Recognition of a Chloroflexota protein by a nanobody

The target was a virulence factor domain-containing protein from Chloroflexota, possibly a single domain of a larger chain. Its binding site spanned helices, strands and a loop, and mixed aromatic and aliphatic side chains with acidic ones. The binder was a 120-residue nanobody. All structures and changes in binding were computed from modelled interfaces, and none was measured.

Target sequence: MFLRILNLKVRIMYWKEIPVQVQATDDSETQSLQLEPRFQEAVDAVSMMEGSYGSDEYLDAWEWGEYTEIQGELSEVLKLVANRYNKGMPRDFVSKLRDLHRDGSRKTRPGSIDGWIKSD

Starting nanobody: ELQLVESGGGLVQAGGSLTVSCAASGRTISNIQVGWSRQAPGKERELVAGITATGKIYYADTVKGRFTISRDNAKNTLYLQMNSLKPEDTAMYYCAAAAFDSDGKMKRYWGQGTQVTVSG

A model of the two together, with the target as the first chain:
């Protein structure tokens, strides 16, 4: 029995522009996978830097990105998408966010830093 | 569902010490954001101390050096040791947590609070 190929809807949970979780859903179930700890660590660091830590602004900034469609098996697609972020997001991305914040060019919408992801 | 119950509040003399505790049930607190907020009459709630989902510790400037937050993961309990208490520390102290719910939304959980009153 091989993988069941389905049309999955996949989306990313962000805190502002920082991705933290992948969610995939088919016609019957939904599964989620947390990204590596460095992404939540980034949320902690950036929220403290900008002064929103512990506030309603912090909570309100959690937002789903748009769905994309991916064909595949649910658990395998989750791993594949998560690995793009886990492996491809620059190790210094928090430092880059701090720099953008200080110079006023930071873009805080879901997906704004996904272009930084490096392909394998 | 996560539930939080504070205890250990009371009346204490200025310069004294007090520990408040927060017993958590329904889920573990070892990998979620937890902390203590306080609210004095007529004032907004303010974050006093927190432990991030990744274990970093935060203190408000007004309590730094005097208060110590800690977490006992085996007992699923959060603590706030308050030393060198001042009358301006008088407030209702709330245990708080932030975690994703089953729908994937970030949600804040509060306890009922425990009163700390500092006289003198």
């Amino acid at each position: 029995m091989f993988l069941r190929i389905l049309n999955l809807k996949v989306r990313i949970m962000y805190w502002k522009e920082i991705p933290v979780q992948v969610q995939a859903t088919d016609d019957s179930e939904t599964q989620s996978l947390q990204l590596e700890p460095r992404f939540q660590e980034a949320v902690d660091a950036v929220s403290m830097m900008e002064g929103s830590y512990g506030s309603d602004e912090y909570l309100d900034a959690w937002e789903w990105g748009e769905y994309t469609e991916i064909q595949g098996e649910l658990s395998e697609v989750l791993k594949l998408v998560a690995n793009r972020y886990n492996k491809g997001m620059p190790r210094d991305f928090v430092s880059k966010l701090r720099d953008l914040h200080r110079d006023g060019s930071r873009k805080t919408r879901p997906g704004s830093i996904d272009g930084w992801i490096k392909s394998d | 569902e996560l539930q939080l119950v504070e205890s250990g509040g009371g009346l204490v003399q200025a310069g004294g010490s007090l520990t408040v505790s927060c017993a958590a049930s329904g889920r573990t607190i070892s990998n979620i954001q937890v902390g203590w907020s306080r609210q004095a009459p007529g004032k907004e709630r303010e974050l006093v101390a927190g432990i991030t989902a990744t274990g970093k510790i935060y203190y408000a400037d007004t309590v730094k050096g005097r208060f110590t937050i800690s977490r006992d993961n085996a007992k699923n309990t959060l603590y706030l040791q308050m030393n060198s208490l001042k009358p301006e520390d008088t407030a209702m102290y709330y245990c708080a947590a932030a975690a994703f719910d089953s729908d994937g939304k970030m949600k804040r959980y509060w306890g009922q609070g425990t009163q700390v009153t500092v006289s003198g």

Residues are numbered sequentially along each chain, not by an antibody scheme. In the starting model, binder Gln33 in CDR1, Leu47 in the framework, and Thr52 and Tyr58 in CDR2 gathered around target Tyr53. Binder Thr52 and Thr54 hydrogen-bonded to target Asp44, while CDR3 rested against target Met13, Leu59 and Trp62. Each variant was built on and compared with the reference, the best design so far, which was initially the starting nanobody.

Carrying Ile51Leu in CDR2 and Met106Phe in CDR3, the binder was predicted to attach far less firmly. Ile51 had only grazed target Tyr53, whereas Met106 had lain against target Leu59 and Trp62. Both edits changed shape while keeping hydrophobic character, but the variant could not be placed reliably, so no new contacts explained the loss.

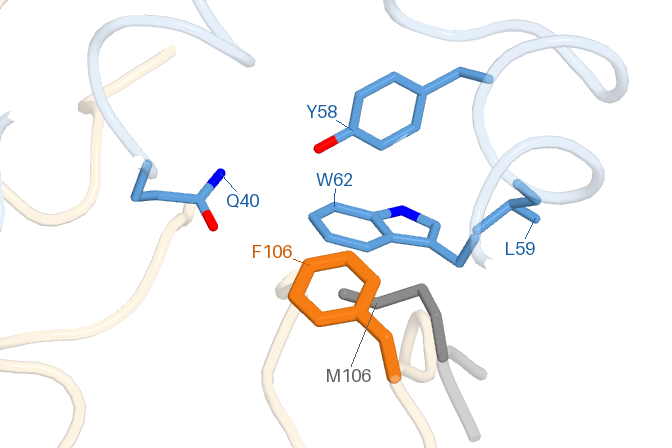
Met106Phe, with the old side chain gray, the new one orange, and target Gln40, Tyr58, Leu59 and Trp62 blue. Throughout, dashed lines are the polar contacts of just the one model drawn; the text follows the consensus of the predictions, so the two can differ.

Once Gln33Trp in CDR1 and Arg108Leu in CDR3 were made, the modelled interaction was severely undermined, and its geometry became uncertain. Arg108 had touched target Leu59 and hydrogen-bonded to the backbone of target Ser55, a bond no leucine side chain can form. Tryptophan also added bulk where Gln33 had met target Tyr53.

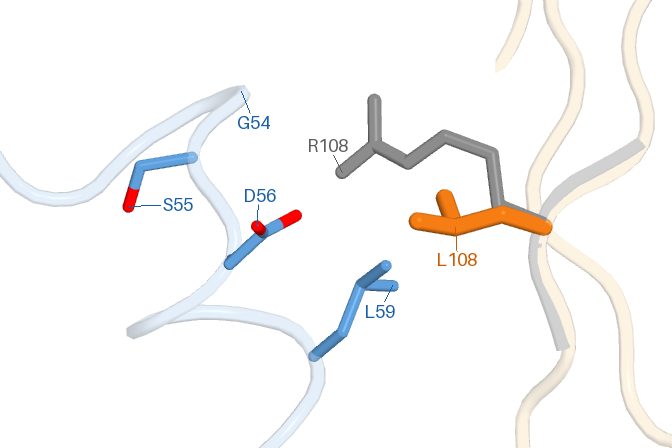
Arg108Leu, overlaid on the reference pose, with target Gly54, Ser55, Asp56 and Leu59.

The variant with Thr52Asn in CDR2 and Phe100His in CDR3 was a far weaker binder in the prediction, with no dependable placement. Thr52 had contacted target Asp44 and Tyr53, and Phe100 target Met13 and Trp62. The more polar replacements may have packed less well.

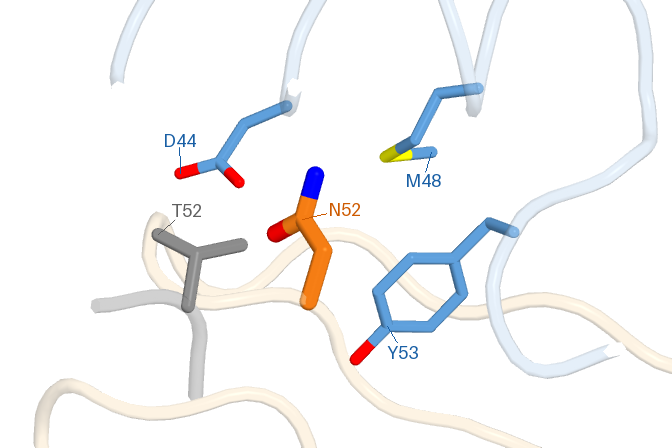
Thr52Asn with target Asp44, Met48 and Tyr53.

Bearing Ala98Tyr, Lys105Glu and Met106Phe, all in CDR3, the nanobody was expected to bind less strongly. Ala98 had only brushed target Leu59, which Met106 also touched, and Lys105 had no lasting partner. Two new rings near the same leucine may have crowded each other, although the model was too uncertain to show it.

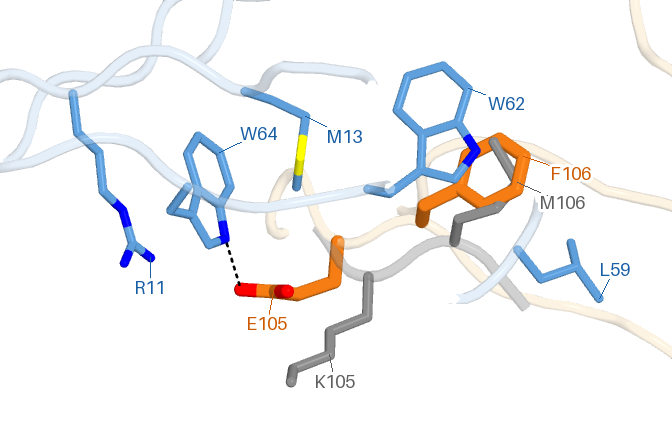
Met106Phe and Lys105Glu with target Arg11, Met13, Leu59, Trp62 and Trp64.

Carrying Gln33Arg, Lys105Glu and Met106Phe, the binder was predicted to attach far more firmly, and it became the reference. Where Gln33 had simply leaned on target Tyr53, the longer, positive Arg33 formed a salt bridge with target Asp44 and hydrogen bonds to target Gln40 and Tyr58. Glu105 hydrogen-bonded to target Trp64, whose ring NH suits a carboxylate, and Phe106 kept the packing against target Leu59 and Trp62.

Elsewhere, binder Tyr58 reached target Met48, Phe100 reached target Val20, and Asp103 gained a backbone hydrogen bond to target Gln23, while Thr52 lost its bond to target Asp44. Since the two CDR3 edits had also appeared in the preceding variant, Arg33 seemed the likeliest source of the gain, but the absence of Tyr98 clouded that comparison.

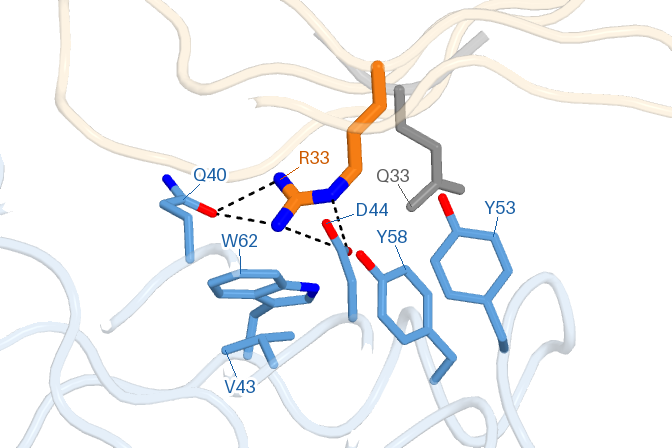
Gln33Arg with target Gln40, Val43, Asp44, Tyr53, Tyr58 and Trp62.

Once Tyr58Arg in CDR2 and Phe100Ser and Glu105Lys in CDR3 were made in this new reference, the computed interaction was greatly weakened. No trustworthy complex emerged. Serine was probably too small to replace a ring lying against target Met13, Val20, Gln21 and Trp62, and the other edits put positive charges at positions that had met target Met48 and Trp64.

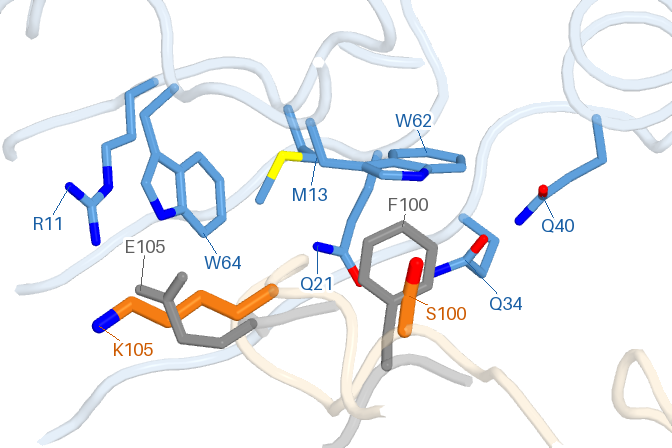
Phe100Ser and Glu105Lys, overlaid on the reference pose, with target Met13, Gln21, Trp62 and Trp64.

The Thr52Ile, Phe106Tyr and Arg108Gln variant was predicted to be a far weaker binder, and its position was unresolved. Isoleucine removed a hydroxyl beside target Asp44, while tyrosine added one near the hydrophobic target Leu59 and Trp62. Glutamine may have been too short to keep the hydrogen bonds from Arg108 to the backbone of target Gly54 and Ser55.

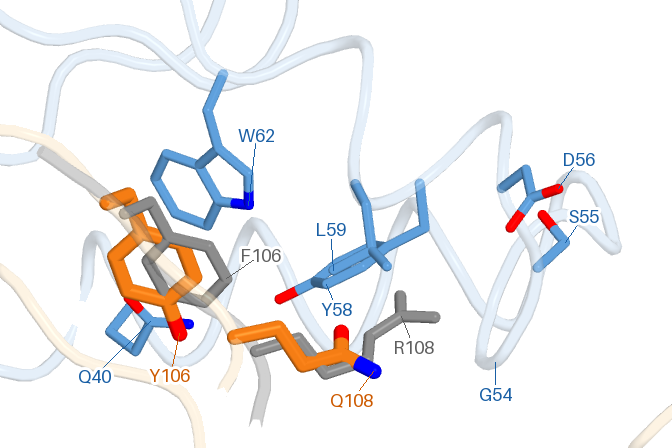
Phe106Tyr and Arg108Gln with target Gly54, Ser55, Leu59 and Trp62.

Bearing Arg33Gln, Asp103Ser and Phe106Met, the nanobody bound less strongly in the model. Gln33 touched target Tyr53 and still hydrogen-bonded to target Tyr58, but the links to target Asp44 and Gln40 were gone. Ser103 preserved the backbone bond to target Gln23, and Met106 held target Trp62 but not Leu59. The missing salt bridge was a plausible cause, though it was not tested alone.

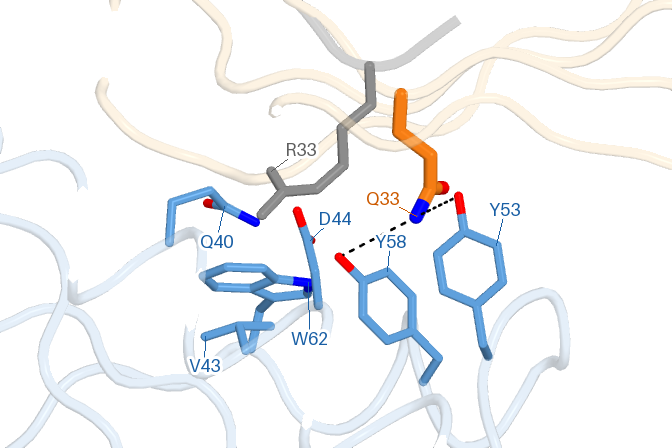
Arg33Gln with target Gln40, Asp44, Tyr53 and Tyr58.

Carrying Gly55Asp in CDR2 with Gly104Leu and Glu105Lys in CDR3, the binder was expected to attach much less firmly, and no clear binding mode was found. Gly55 had made no stable contact, but Gly104 had formed a backbone hydrogen bond to target Gln21. Leucine may have disfavored that loop conformation, and lysine could not accept a hydrogen bond from target Trp64.

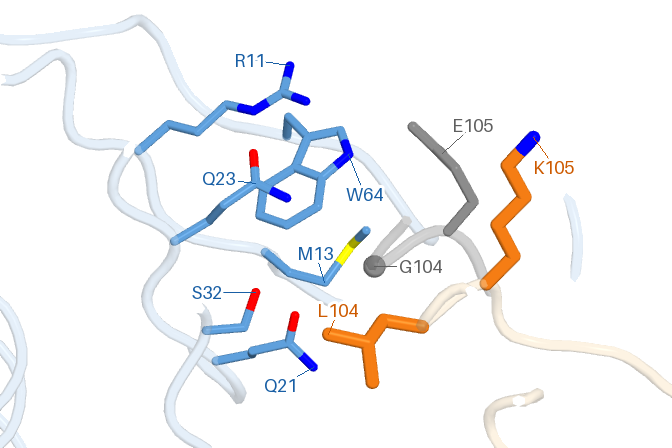
Gly104Leu and Glu105Lys with target Arg11, Gln21, Gln23 and Trp64.

Once Thr54Met in CDR2 and Glu105Tyr in CDR3 were made, the predicted interaction was badly undermined. Thr54 had rested on target Glu41, and Glu105 had bonded to target Trp64. The larger, less polar replacements may have fitted poorly, but there was no reliable structure to confirm this.

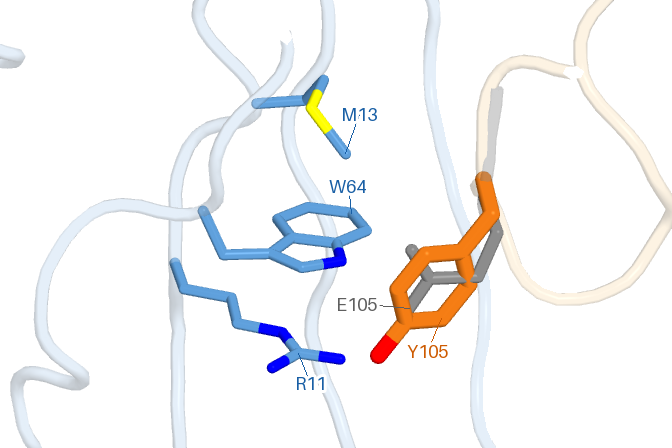
Glu105Tyr with target Arg11, Met13 and Trp64.

The Ala53Lys, Glu105Lys and Arg108Tyr variant was computed to be a much weaker binder, with no settled orientation. Ala53 in CDR2 had only skimmed target Gln40 and Asp44. The other edits replaced side chains that hydrogen-bonded to target Trp64 and the target's loop, which may have mattered more.

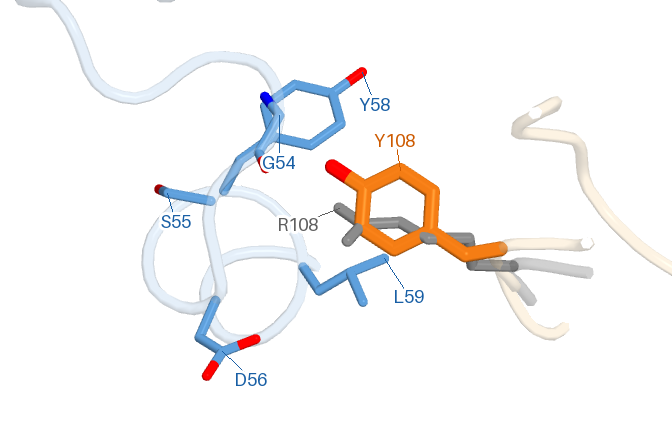
Arg108Tyr with target Gly54, Ser55, Asp56, Tyr58 and Leu59.

Bearing Phe106Trp and Arg108Tyr, the nanobody was predicted to bind far less strongly and could not be positioned with confidence. Both old side chains had touched target Leu59. Bulkier rings there, together with the loss of arginine's bonds to the target backbone, could have spoiled the fit.

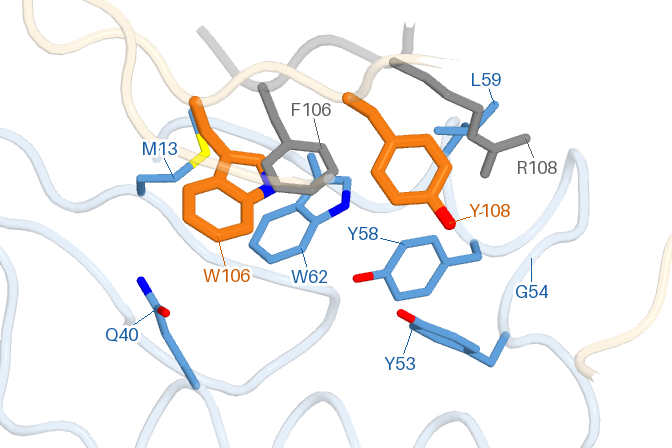
Arg108Tyr and Phe106Trp with target Gly54, Tyr58, Leu59 and Trp62.

Carrying Asp103Glu and Phe106Trp in CDR3, the modelled binder attached far less firmly. Glu103 retained the backbone bond to target Gln23, Trp106 touched target Trp62 but no longer Leu59, and Glu105 gained a salt bridge with target Arg11. These modest changes did not account for so large a loss.

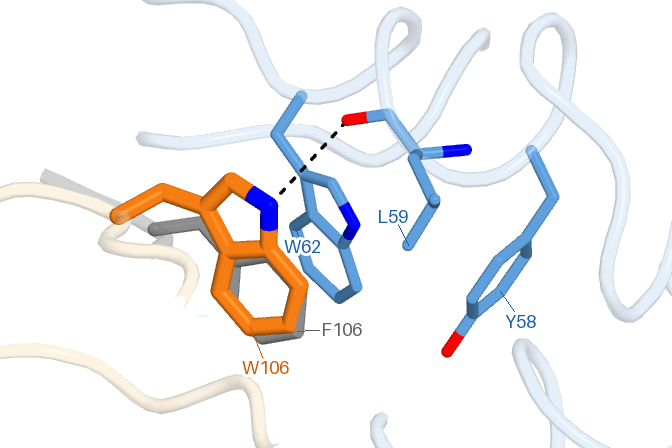
Phe106Trp with target Tyr58, Leu59 and Trp62.

Once Thr52Lys and Arg108Gln were made, the computed interaction was sharply weakened, leaving no credible arrangement. Although lysine complemented the charge of target Asp44, it may have been too long for the space threonine had occupied. Glutamine again put the bonds to target Gly54 and Ser55 at risk.

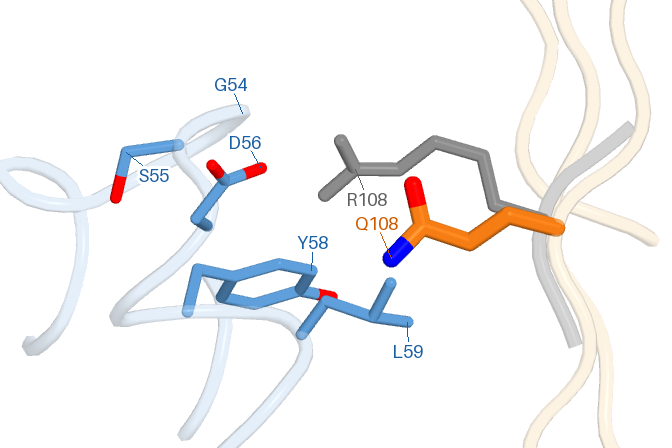
Arg108Gln, overlaid on the reference pose, with target Gly54, Ser55, Asp56 and Leu59.

The Asp103Gly, Gly104Leu and Phe106Met variant was expected to be a far weaker binder, and its contacts could not be assigned. Besides removing a ring from beside target Leu59 and Trp62, the edits shifted a glycine by one position. This perhaps reshaped the stretch of CDR3 whose backbone had bonded to target Gln21 and Gln23.

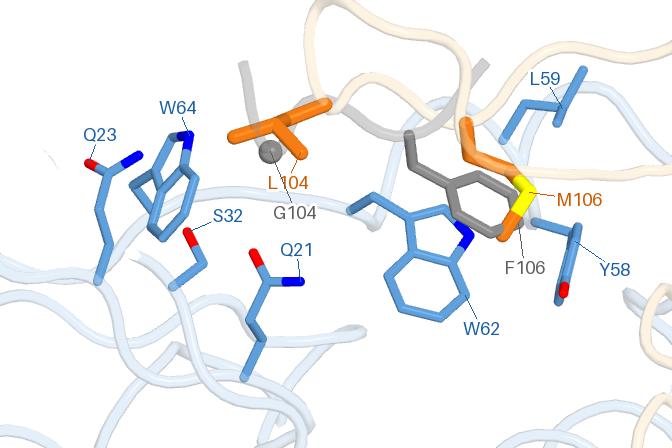
Gly104Leu and Phe106Met with target Gln21, Gln23, Leu59 and Trp62.

Bearing Tyr58Arg and Phe106Ile, the nanobody was predicted to bind much less strongly. Binder Arg58 still lay against target Met48, and Ile106 kept target Trp62 while losing Leu59. Arg33 gained packing with target Tyr58, and Thr52 recovered its bond to target Asp44. The contacts explained little, although a charged side chain may have been a poorer partner for methionine than a ring.

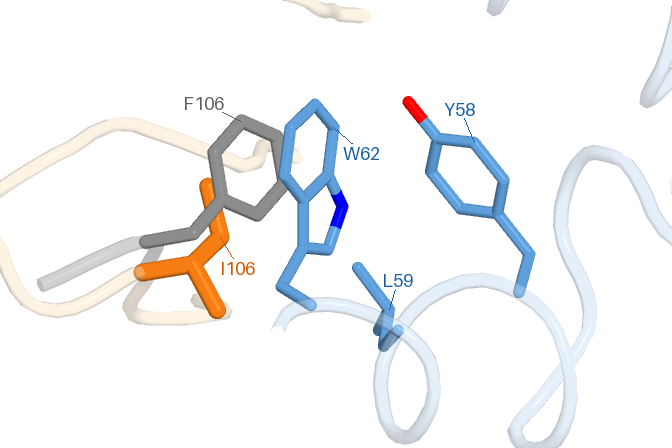
Phe106Ile with target Tyr58, Leu59 and Trp62.

Carrying Ala98Tyr and Phe106Met in CDR3, the binder was predicted to attach more firmly, and it became the reference. Ala98 had lacked a stable contact, whereas Tyr98 lay against target Tyr58 and Leu59 and hydrogen-bonded to the backbone of target Gly54. Met106 touched only target Trp62, and Arg108 gained a salt bridge with target Asp56. Phe100 lost target Val20, and the backbone bonds to target Gln21 and Gln23 disappeared. Tyr98 had fared worse alongside Gln33 and Phe106, so it may have needed Arg33 as an anchor, a flexible methionine as a neighbor, or both.

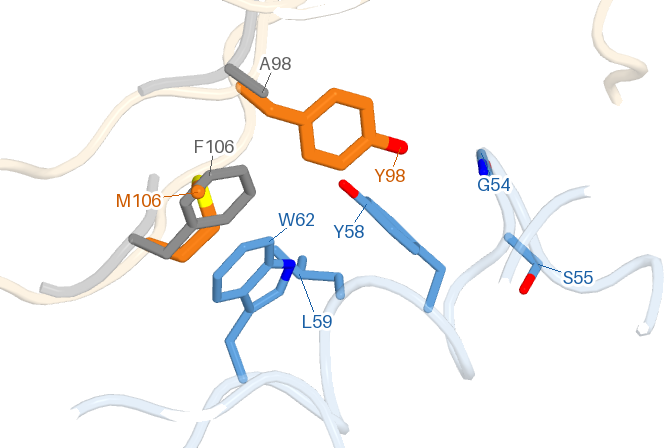
Phe106Met and Ala98Tyr with target Gly54, Ser55, Tyr58, Leu59 and Trp62.

This variant was the best overall, with a confidently modelled interface and far stronger predicted binding than the starting nanobody. It retained Gln33Arg, Ala98Tyr and Lys105Glu, while position 106 had returned to methionine.

Final nanobody: ELQLVESGGGLVQAGGSLTVSCAASGRTISNIRVGWSRQAPGKERELVAGITATGKIYYADTVKGRFTISRDNAKNTLYLQMNSLKPEDTAMYYCAAYAFDSDGEMKRYWGQGTQVTVSG

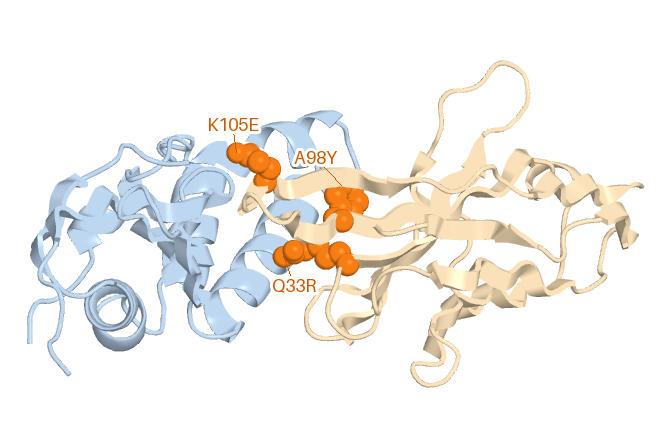
The whole final complex, with the target pale blue, the binder pale orange, and side chains that differ from the start as orange spheres.

The predictions favored a binder that combined hydrophobic packing with well-placed charges. The charges were Arg33 facing target Asp44, Gln40 and Tyr58, Glu105 facing target Trp64, and Arg108 facing target Asp56. The packing came from Tyr98 on target Tyr58 and Leu59, Phe100 on target Met13 and Trp62, binder Tyr58 on target Met48, and Leu47 on target Tyr53. Small threonines at binder positions 52 and 54 lay against target Asp44 and Glu41. Position 106 covered target Trp62, with phenylalanine serving alongside Ala98 and methionine alongside Tyr98.

The predictions disfavored variants that replaced binder Arg108 or Glu105, put polar residues at 100, enlarged positions 52, 54 or 104, or placed arginine at 58 or tryptophan at 106. Because every variant combined several edits, these preferences applied to combinations and were not established for any residue alone.